Target, an EAL domain-containing protein from Cheoctovirus: MMFVERAKADMELWDRTPCVEIEVLTGMTAAEDAYRRAPETVAELVAEVERLRAEKLGLEISESNLLVELRDEVERLRCRLQELGETA

Starting design, a 94-residue minibinder: SAAEIRAAIDFLERMIELLERLQDAAGDLLRADSDEARLRAADTIYDTVRQMQDSIEDFRRRNGDGSPRVRELIRKIYEHIEAALRLVEEIVYN

Backbone model:
């Protein structure tokens, strides 16, 4: 994405991303336009939420697998440590 | 050696604790209903990641790469960190 992309989103005069409606509410014509576009905005928000939920689910599965591996290794090492203590 | 095994246990237990914190903060990020709550959750994620990175570097400094298994787990931890940071970027800056 080019430098204009986001964030820098130096076009950012409208920015605070979730604040589109604040700017719209201060303008009468903009309020009418925002109302008309509300269904599309909702659909875009739903799609974004679903995408983020899918990413979160993948992260949770990966994290759960990693936590299992870490706990298994800790337990294995504790058993080794106990064996060394018994040998000593 | 028993000292090396104990150091590995301490390190892995620290990683488990930090990963659980990371998981909790990621959940908070997704449940946040305000920009302030999102930024607070993101700050927790960044702080947790920094603590994980510091702990990994401290472990490596004192113990080298550890066993092959610990080295593999460190690699997986780094991959998870990258994925978590990508999620933060997408939620907070996208």
């Amino acid at each position: 994405m080019m430098f204009v992309e986001r964030a820098k989103a130096d076009m950012e005069l409208w920015d605070r991303t979730p604040c589109v409606e604040i700017e719209v509410l201060t303008g009468m014509t903009a309020a009418e336009d925002a109302y008309r576009r509300a269904p599309e905005t909702v659909a875009e928000l739903v799609a974004e939420v679903e995408r983020l939920r899918a990413e979160k689910l993948g992260l949770e599965i990966s994290e759960s697998n990693l936590l299992v591996e870490l706990r298994d290794e800790v337990e294995r090492l504790r058993c080794r440590l106990q064996e060394l203590g018994e040998t000593a | 050696s028993a000292a090396e095994i104990r150091a590995a246990i301490d390190f892995l237990e620290r990683m488990i604790e930090l990963l659980e914190r990371l998981q909790d903060a990621a959940g908070d990020l997704l449940r946040a209903d305000s920009d302030e709550a999102r930024l607070r959750a993101a700050d927790t994620i960044y702080d947790t990641v920094r603590q994980m990175q510091d702990s990994i570097e401290d472990f490596r400094r004192r113990n080298g790469d550890g066993s092959p298994r610990v080295r593999e787990l460190i690699r997986k931890i780094y991959e998870h960190i990258e994925a978590a940071l990508r999620l933060v970027e997408e939620i907070v800056y996208n």

The site was a largely helical stretch of the target, where hydrophobic L66, L67, L70, V74 and L77 lay among charged E69, R71, E73 and R78. The binder's first and third helices covered it, pairing nonpolar packing with salt bridges. All structures and binding outcomes here were computed, and none was tested experimentally.

The first candidate was K76N, in the third helix, where the lysine lay against target L66 and formed a salt bridge with E69. Relative to the parent sequence (the best design so far), the predicted interaction was neither stronger nor weaker, so the mutation was dropped. N76 hydrogen-bonded to target E69 and binder I77 reached L66, perhaps compensating for the lysine.

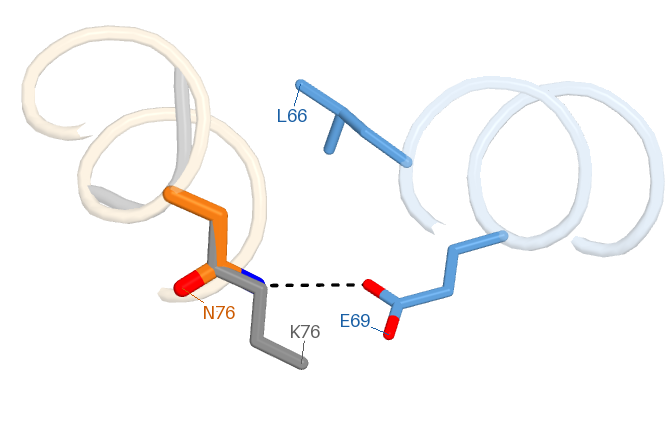
K76N beside target L66 and E69, with the old side chain gray, the new one orange and target residues blue. In every panel, a dashed line is a polar contact in that particular model; the text goes by what most predictions agree on, which may be fewer bonds.

K76A replaced the same lysine with a much shorter side chain. It likely tied with the parent sequence on binding and was set aside. A76 only grazed target L66, while binder I77 met L66 and binder E90 met target L52. The salt bridge appeared dispensable.

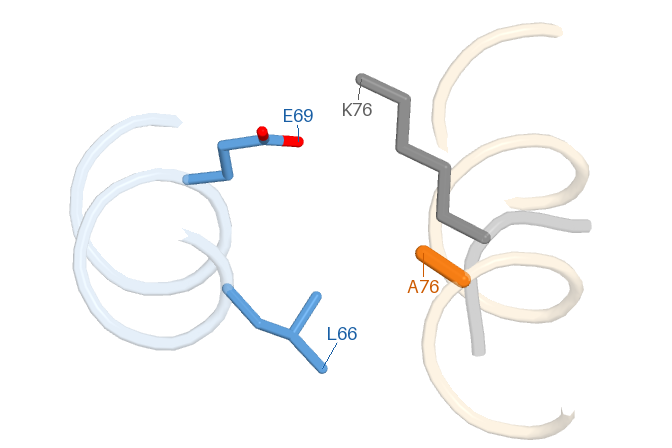
K76A beside target L66 and E69.

A2L/M15Y changed two first-helix residues: A2 brushed target L81 and L84, and M15 brushed L70. The result was a looser predicted binder and was discarded. The complex could not be modeled reliably, so no contacts explained the loss, and neither mutation could be singled out.

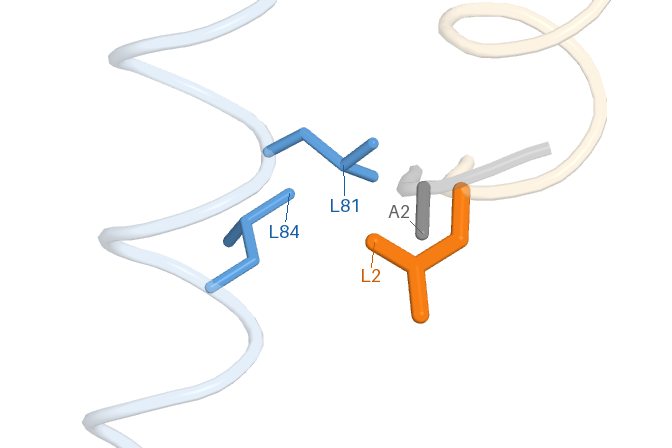
A2L with target L81 and L84.

A84G removed a third-helix methyl group that scarcely reached target L59. The modeled interaction was about as strong as before, and the parent sequence stayed. The glycine remained marginal. Binder L87 gained packing on target K56 and L59, possibly offsetting lost contacts from binder Q23 to target E63 and binder H80 to L59.

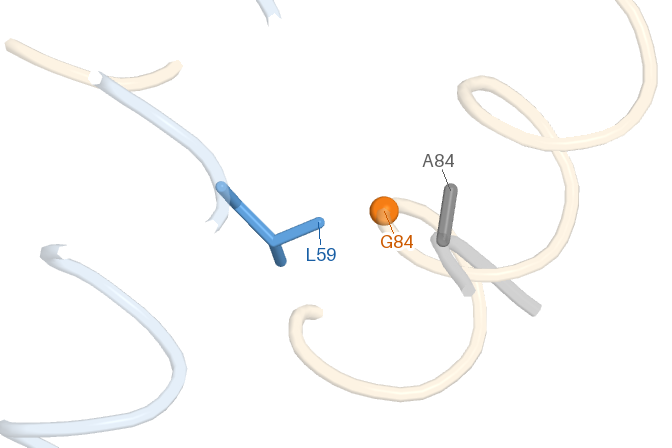
A84G near target L59.

L30Q altered a first-helix leucine that rested on target K56. It likely won on binding and became the parent sequence. Q30 kept that packing and added a hydrogen bond to K56, while binder L87 gained target K56 and L59, and binder E90 gained L52. An amide plausibly suited the lysine's charged tip better than a hydrocarbon did.

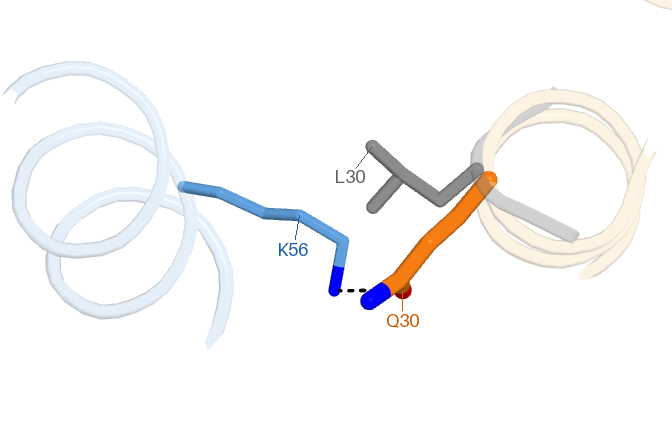
L30Q beside target K56.

I16L exchanged isomers in the first helix, where isoleucine sat against target L70 and R71. The candidate was predicted to bind far more loosely and was rejected. L16 retained both neighbors and also met target L67, so the contacts did not explain the drop. Isoleucine's branching close to the backbone may have given a fit that leucine could not match.

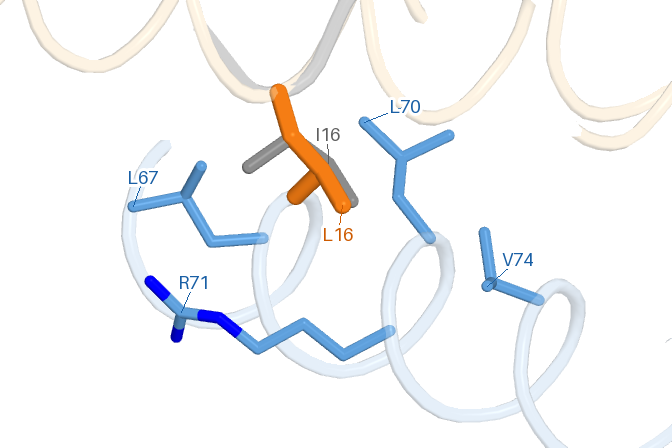
I16L among target L67, L70, R71 and V74.

In A8W/R38Y, first-helix A8 had skimmed target L77, and second-helix R38 had formed a salt bridge with target E5. The pair weakened the computed interaction and was not kept. W8 settled on L77, but Y38 lost the bridge and only grazed target E50. Binder Q23 and H80 lost packing on target E63, and binder Q30 lost its hydrogen bond. These losses may have outweighed the new packing, though neither mutation was tested alone.

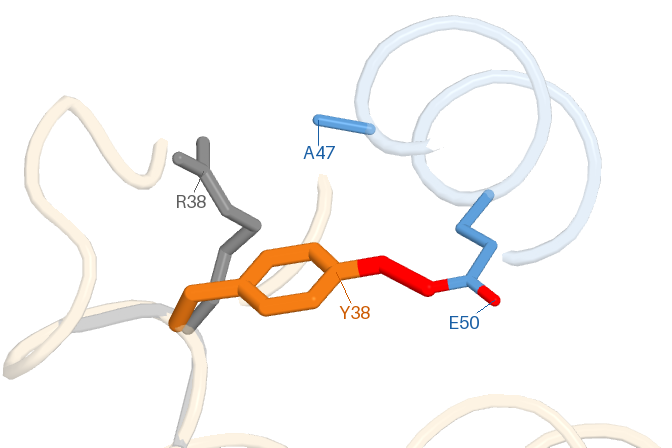
R38Y near target A47 and E50.

A83L enlarged a third-helix alanine that hardly touched target L59. It likely beat the parent sequence on binding and was carried forward. L83 itself made only glancing contact with target L59 and S62. However, binder H80 now packed against and hydrogen-bonded to S62, while binder L87 left target E55, K56 and L59, suggesting an indirect benefit from local readjustment.

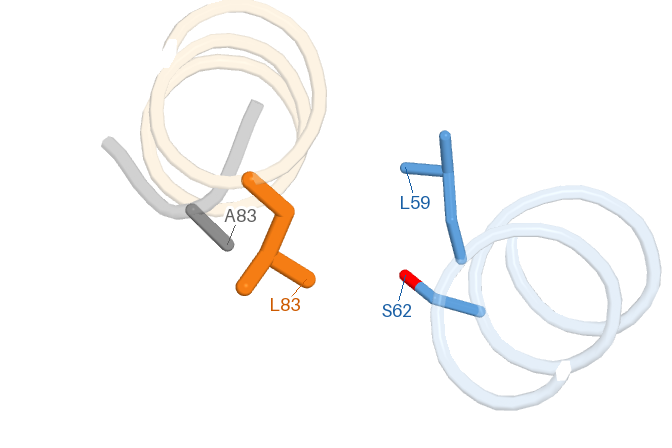
A83L near target L59 and S62.

M15E/A84I changed two residues in faint contact with target L70 and L59, respectively. The candidate was expected to bind about as tightly as the parent sequence, which was retained. I84 packed against L59, and E15 found no lasting partner. Binder E20 lost target L67 and binder Q30 lost its hydrogen bond to K56, so gains and losses may have canceled.

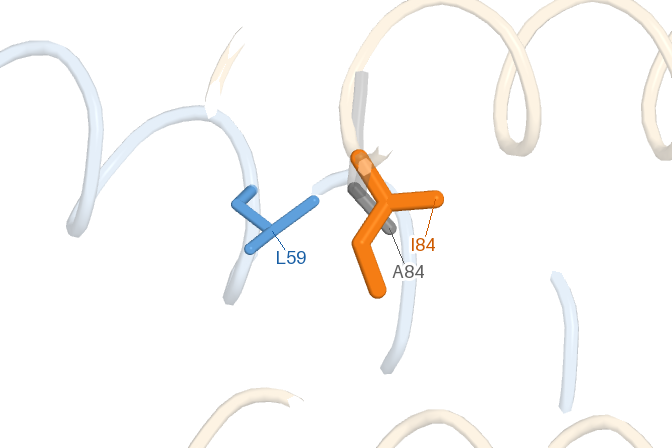
A84I beside target L59.

R38H replaced a second-helix arginine that by then had no consistent target contact. It left the predicted interaction essentially unchanged and was not adopted. The histidine also lacked a partner, which probably explained the tie.

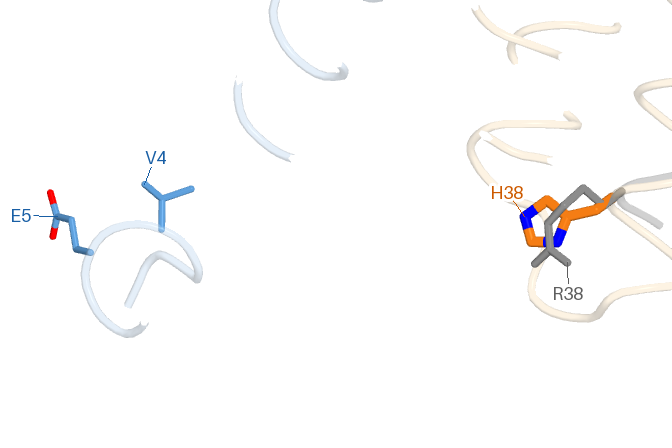
R38H with target V4 and E5.

L19K/K76Q involved both contacting helices: L19 lay on target L66 and L67, and K76 formed its salt bridge with E69. The pair likely won on binding and became the parent sequence. K19 kept both leucine contacts and hydrogen-bonded to the backbone of target I61, illustrating how lysine can pack with its stem and bond with its tip. Q76 touched target L66 and hydrogen-bonded to E69. The binder also shifted, bringing its M15, Q23 and A26 onto target L70, S62 and I61, respectively, while Q23 left target E63 and Q30 left K56. The new placement may have helped, but neither mutation could take sole credit.

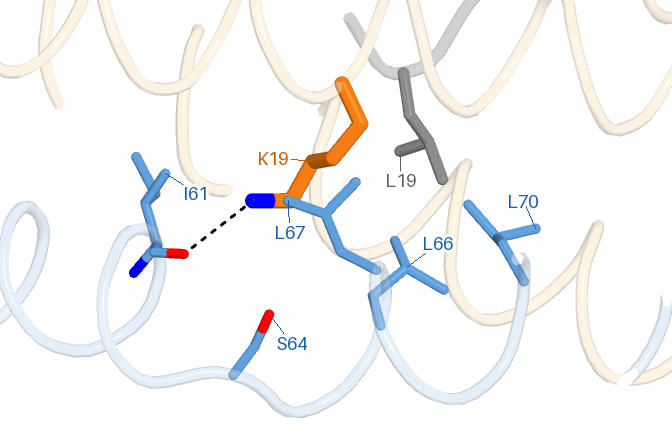
L19K among target I61, S64, L66, L67 and L70.

A8E put a charge in the first helix where alanine skimmed target L77. The resulting binder was modeled as about equally tight and was passed over. E8 also only skimmed L77, suggesting a peripheral position.

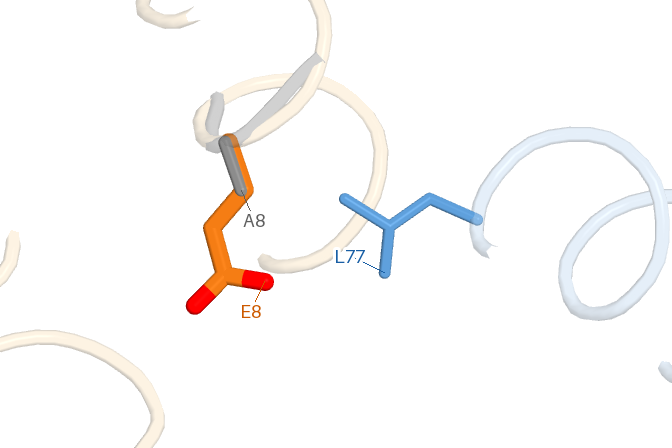
A8E near target L77.

H80Q replaced a third-helix histidine that hydrogen-bonded to target S64 and leaned on L66. It made the predicted interaction stronger and entered the parent sequence. Q80 kept L66 but bonded instead to the backbone of target E60, and binder L87 gained target I61. The flexible amide probably reached a partner less accessible to the rigid ring.

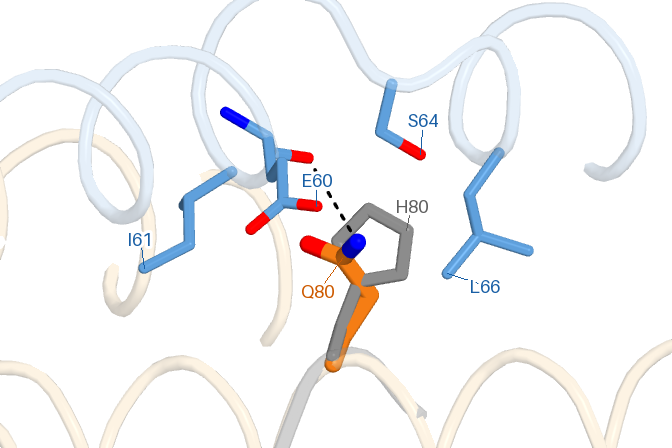
H80Q among target E60, I61, S64 and L66.

A84M lengthened the third-helix alanine, which now lightly touched target I61. It likely lost on binding, and alanine stayed. M84 packed against I61, binder I77 gained target L66, and binder Q80 bonded to target S64. However, binder K19 lost its backbone hydrogen bond and binder Q23 lost target I61 and S62. The added bulk may have displaced more useful contacts.

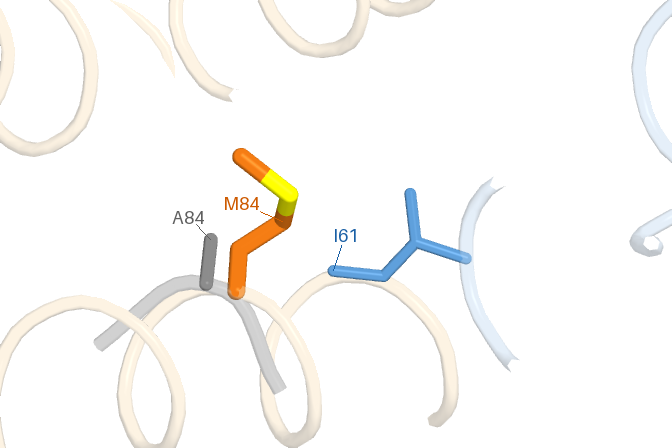
A84M beside target I61.

R86L changed a third-helix arginine resting on target L57. Predicted binding was about as tight as for the parent sequence, which remained in place. Leucine made the same contact, suggesting that nonpolar surface sufficed there.

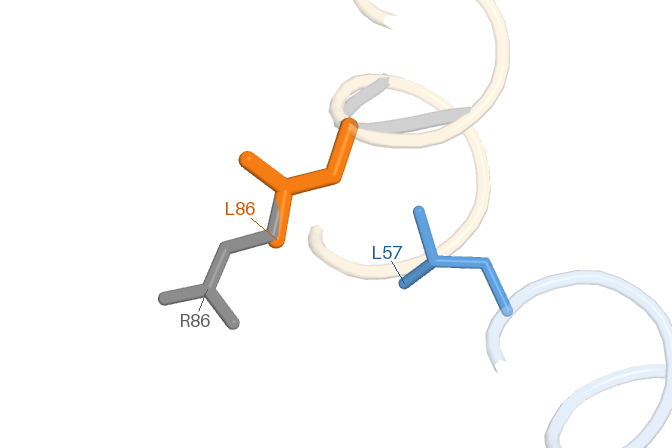
R86L beside target L57.

Q30R/Q80L replaced two glutamines that hydrogen-bonded to the target backbone, at A54 and E60 respectively; Q80 also touched target L66. The pair made the modeled interaction weaker and was discarded. R30 lay against target G58 and L80 against I61 and L66, while binder I9 and I16 gained target L81 and L67. Extra packing apparently failed to replace the lost hydrogen bonds, although the two mutations' effects were not separated.

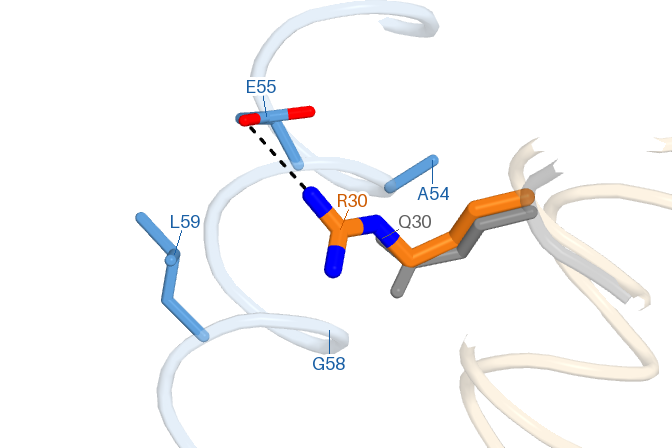
Q30R near target A54, E55, G58 and L59.

R6K kept the charge of a first-helix arginine that lay on target L81. It likely tied on binding and was not taken up. The lysine held no stable target contact, so the arginine's packing probably contributed little.

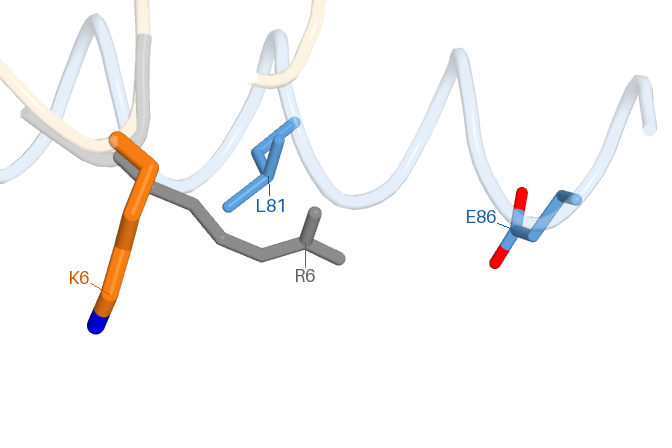
R6K with target L81 and E86.

The best design carried L19K/L30Q/K76Q/H80Q/A83L, had a confidently modeled interface, and was predicted to bind far better than the start: SAAEIRAAIDFLERMIELKERLQDAAGDLQRADSDEARLRAADTIYDTVRQMQDSIEDFRRRNGDGSPRVRELIRQIYEQIELALRLVEEIVYN

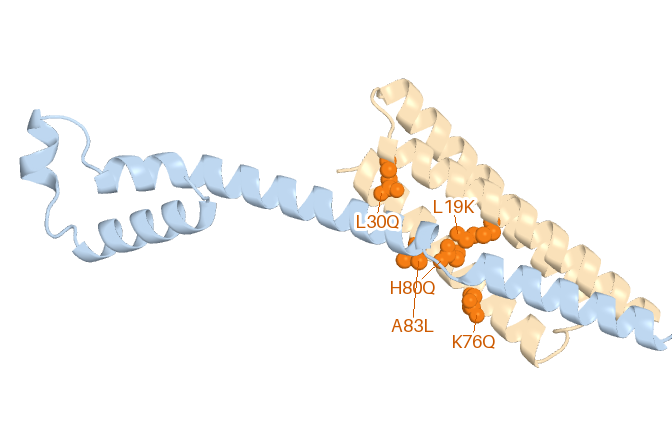
The whole final complex, with the target pale blue, the binder pale orange and side chains that differ from the start as orange spheres.

The predictions favored a hydrophobic binder face of I5, I9, L12, I16 and L73 along target L70, V74, L77 and L81, flanked by salt bridges from binder E13, E20 and R69 to target R78, R71 and E69. Of these positions only 16 was varied, and it strongly preferred isoleucine to leucine. Toward target A54 through I61, they favored long polar side chains able to reach the backbone: glutamine at binder 30 and 80, and lysine at 19, introduced together with glutamine at 76. Leucine was preferred to alanine at binder 83, where it ended up against target E60 and I61.

Binder positions 6, 76 and 86 tolerated the substitutions tried, and 8 accepted glutamate. The changes to avoid, by these predictions, were I16L, methionine at 84 in the shifted arrangement, the enlarging pairs A2L/M15Y and A8W/R38Y, and trading both backbone-bonding glutamines for extra packing.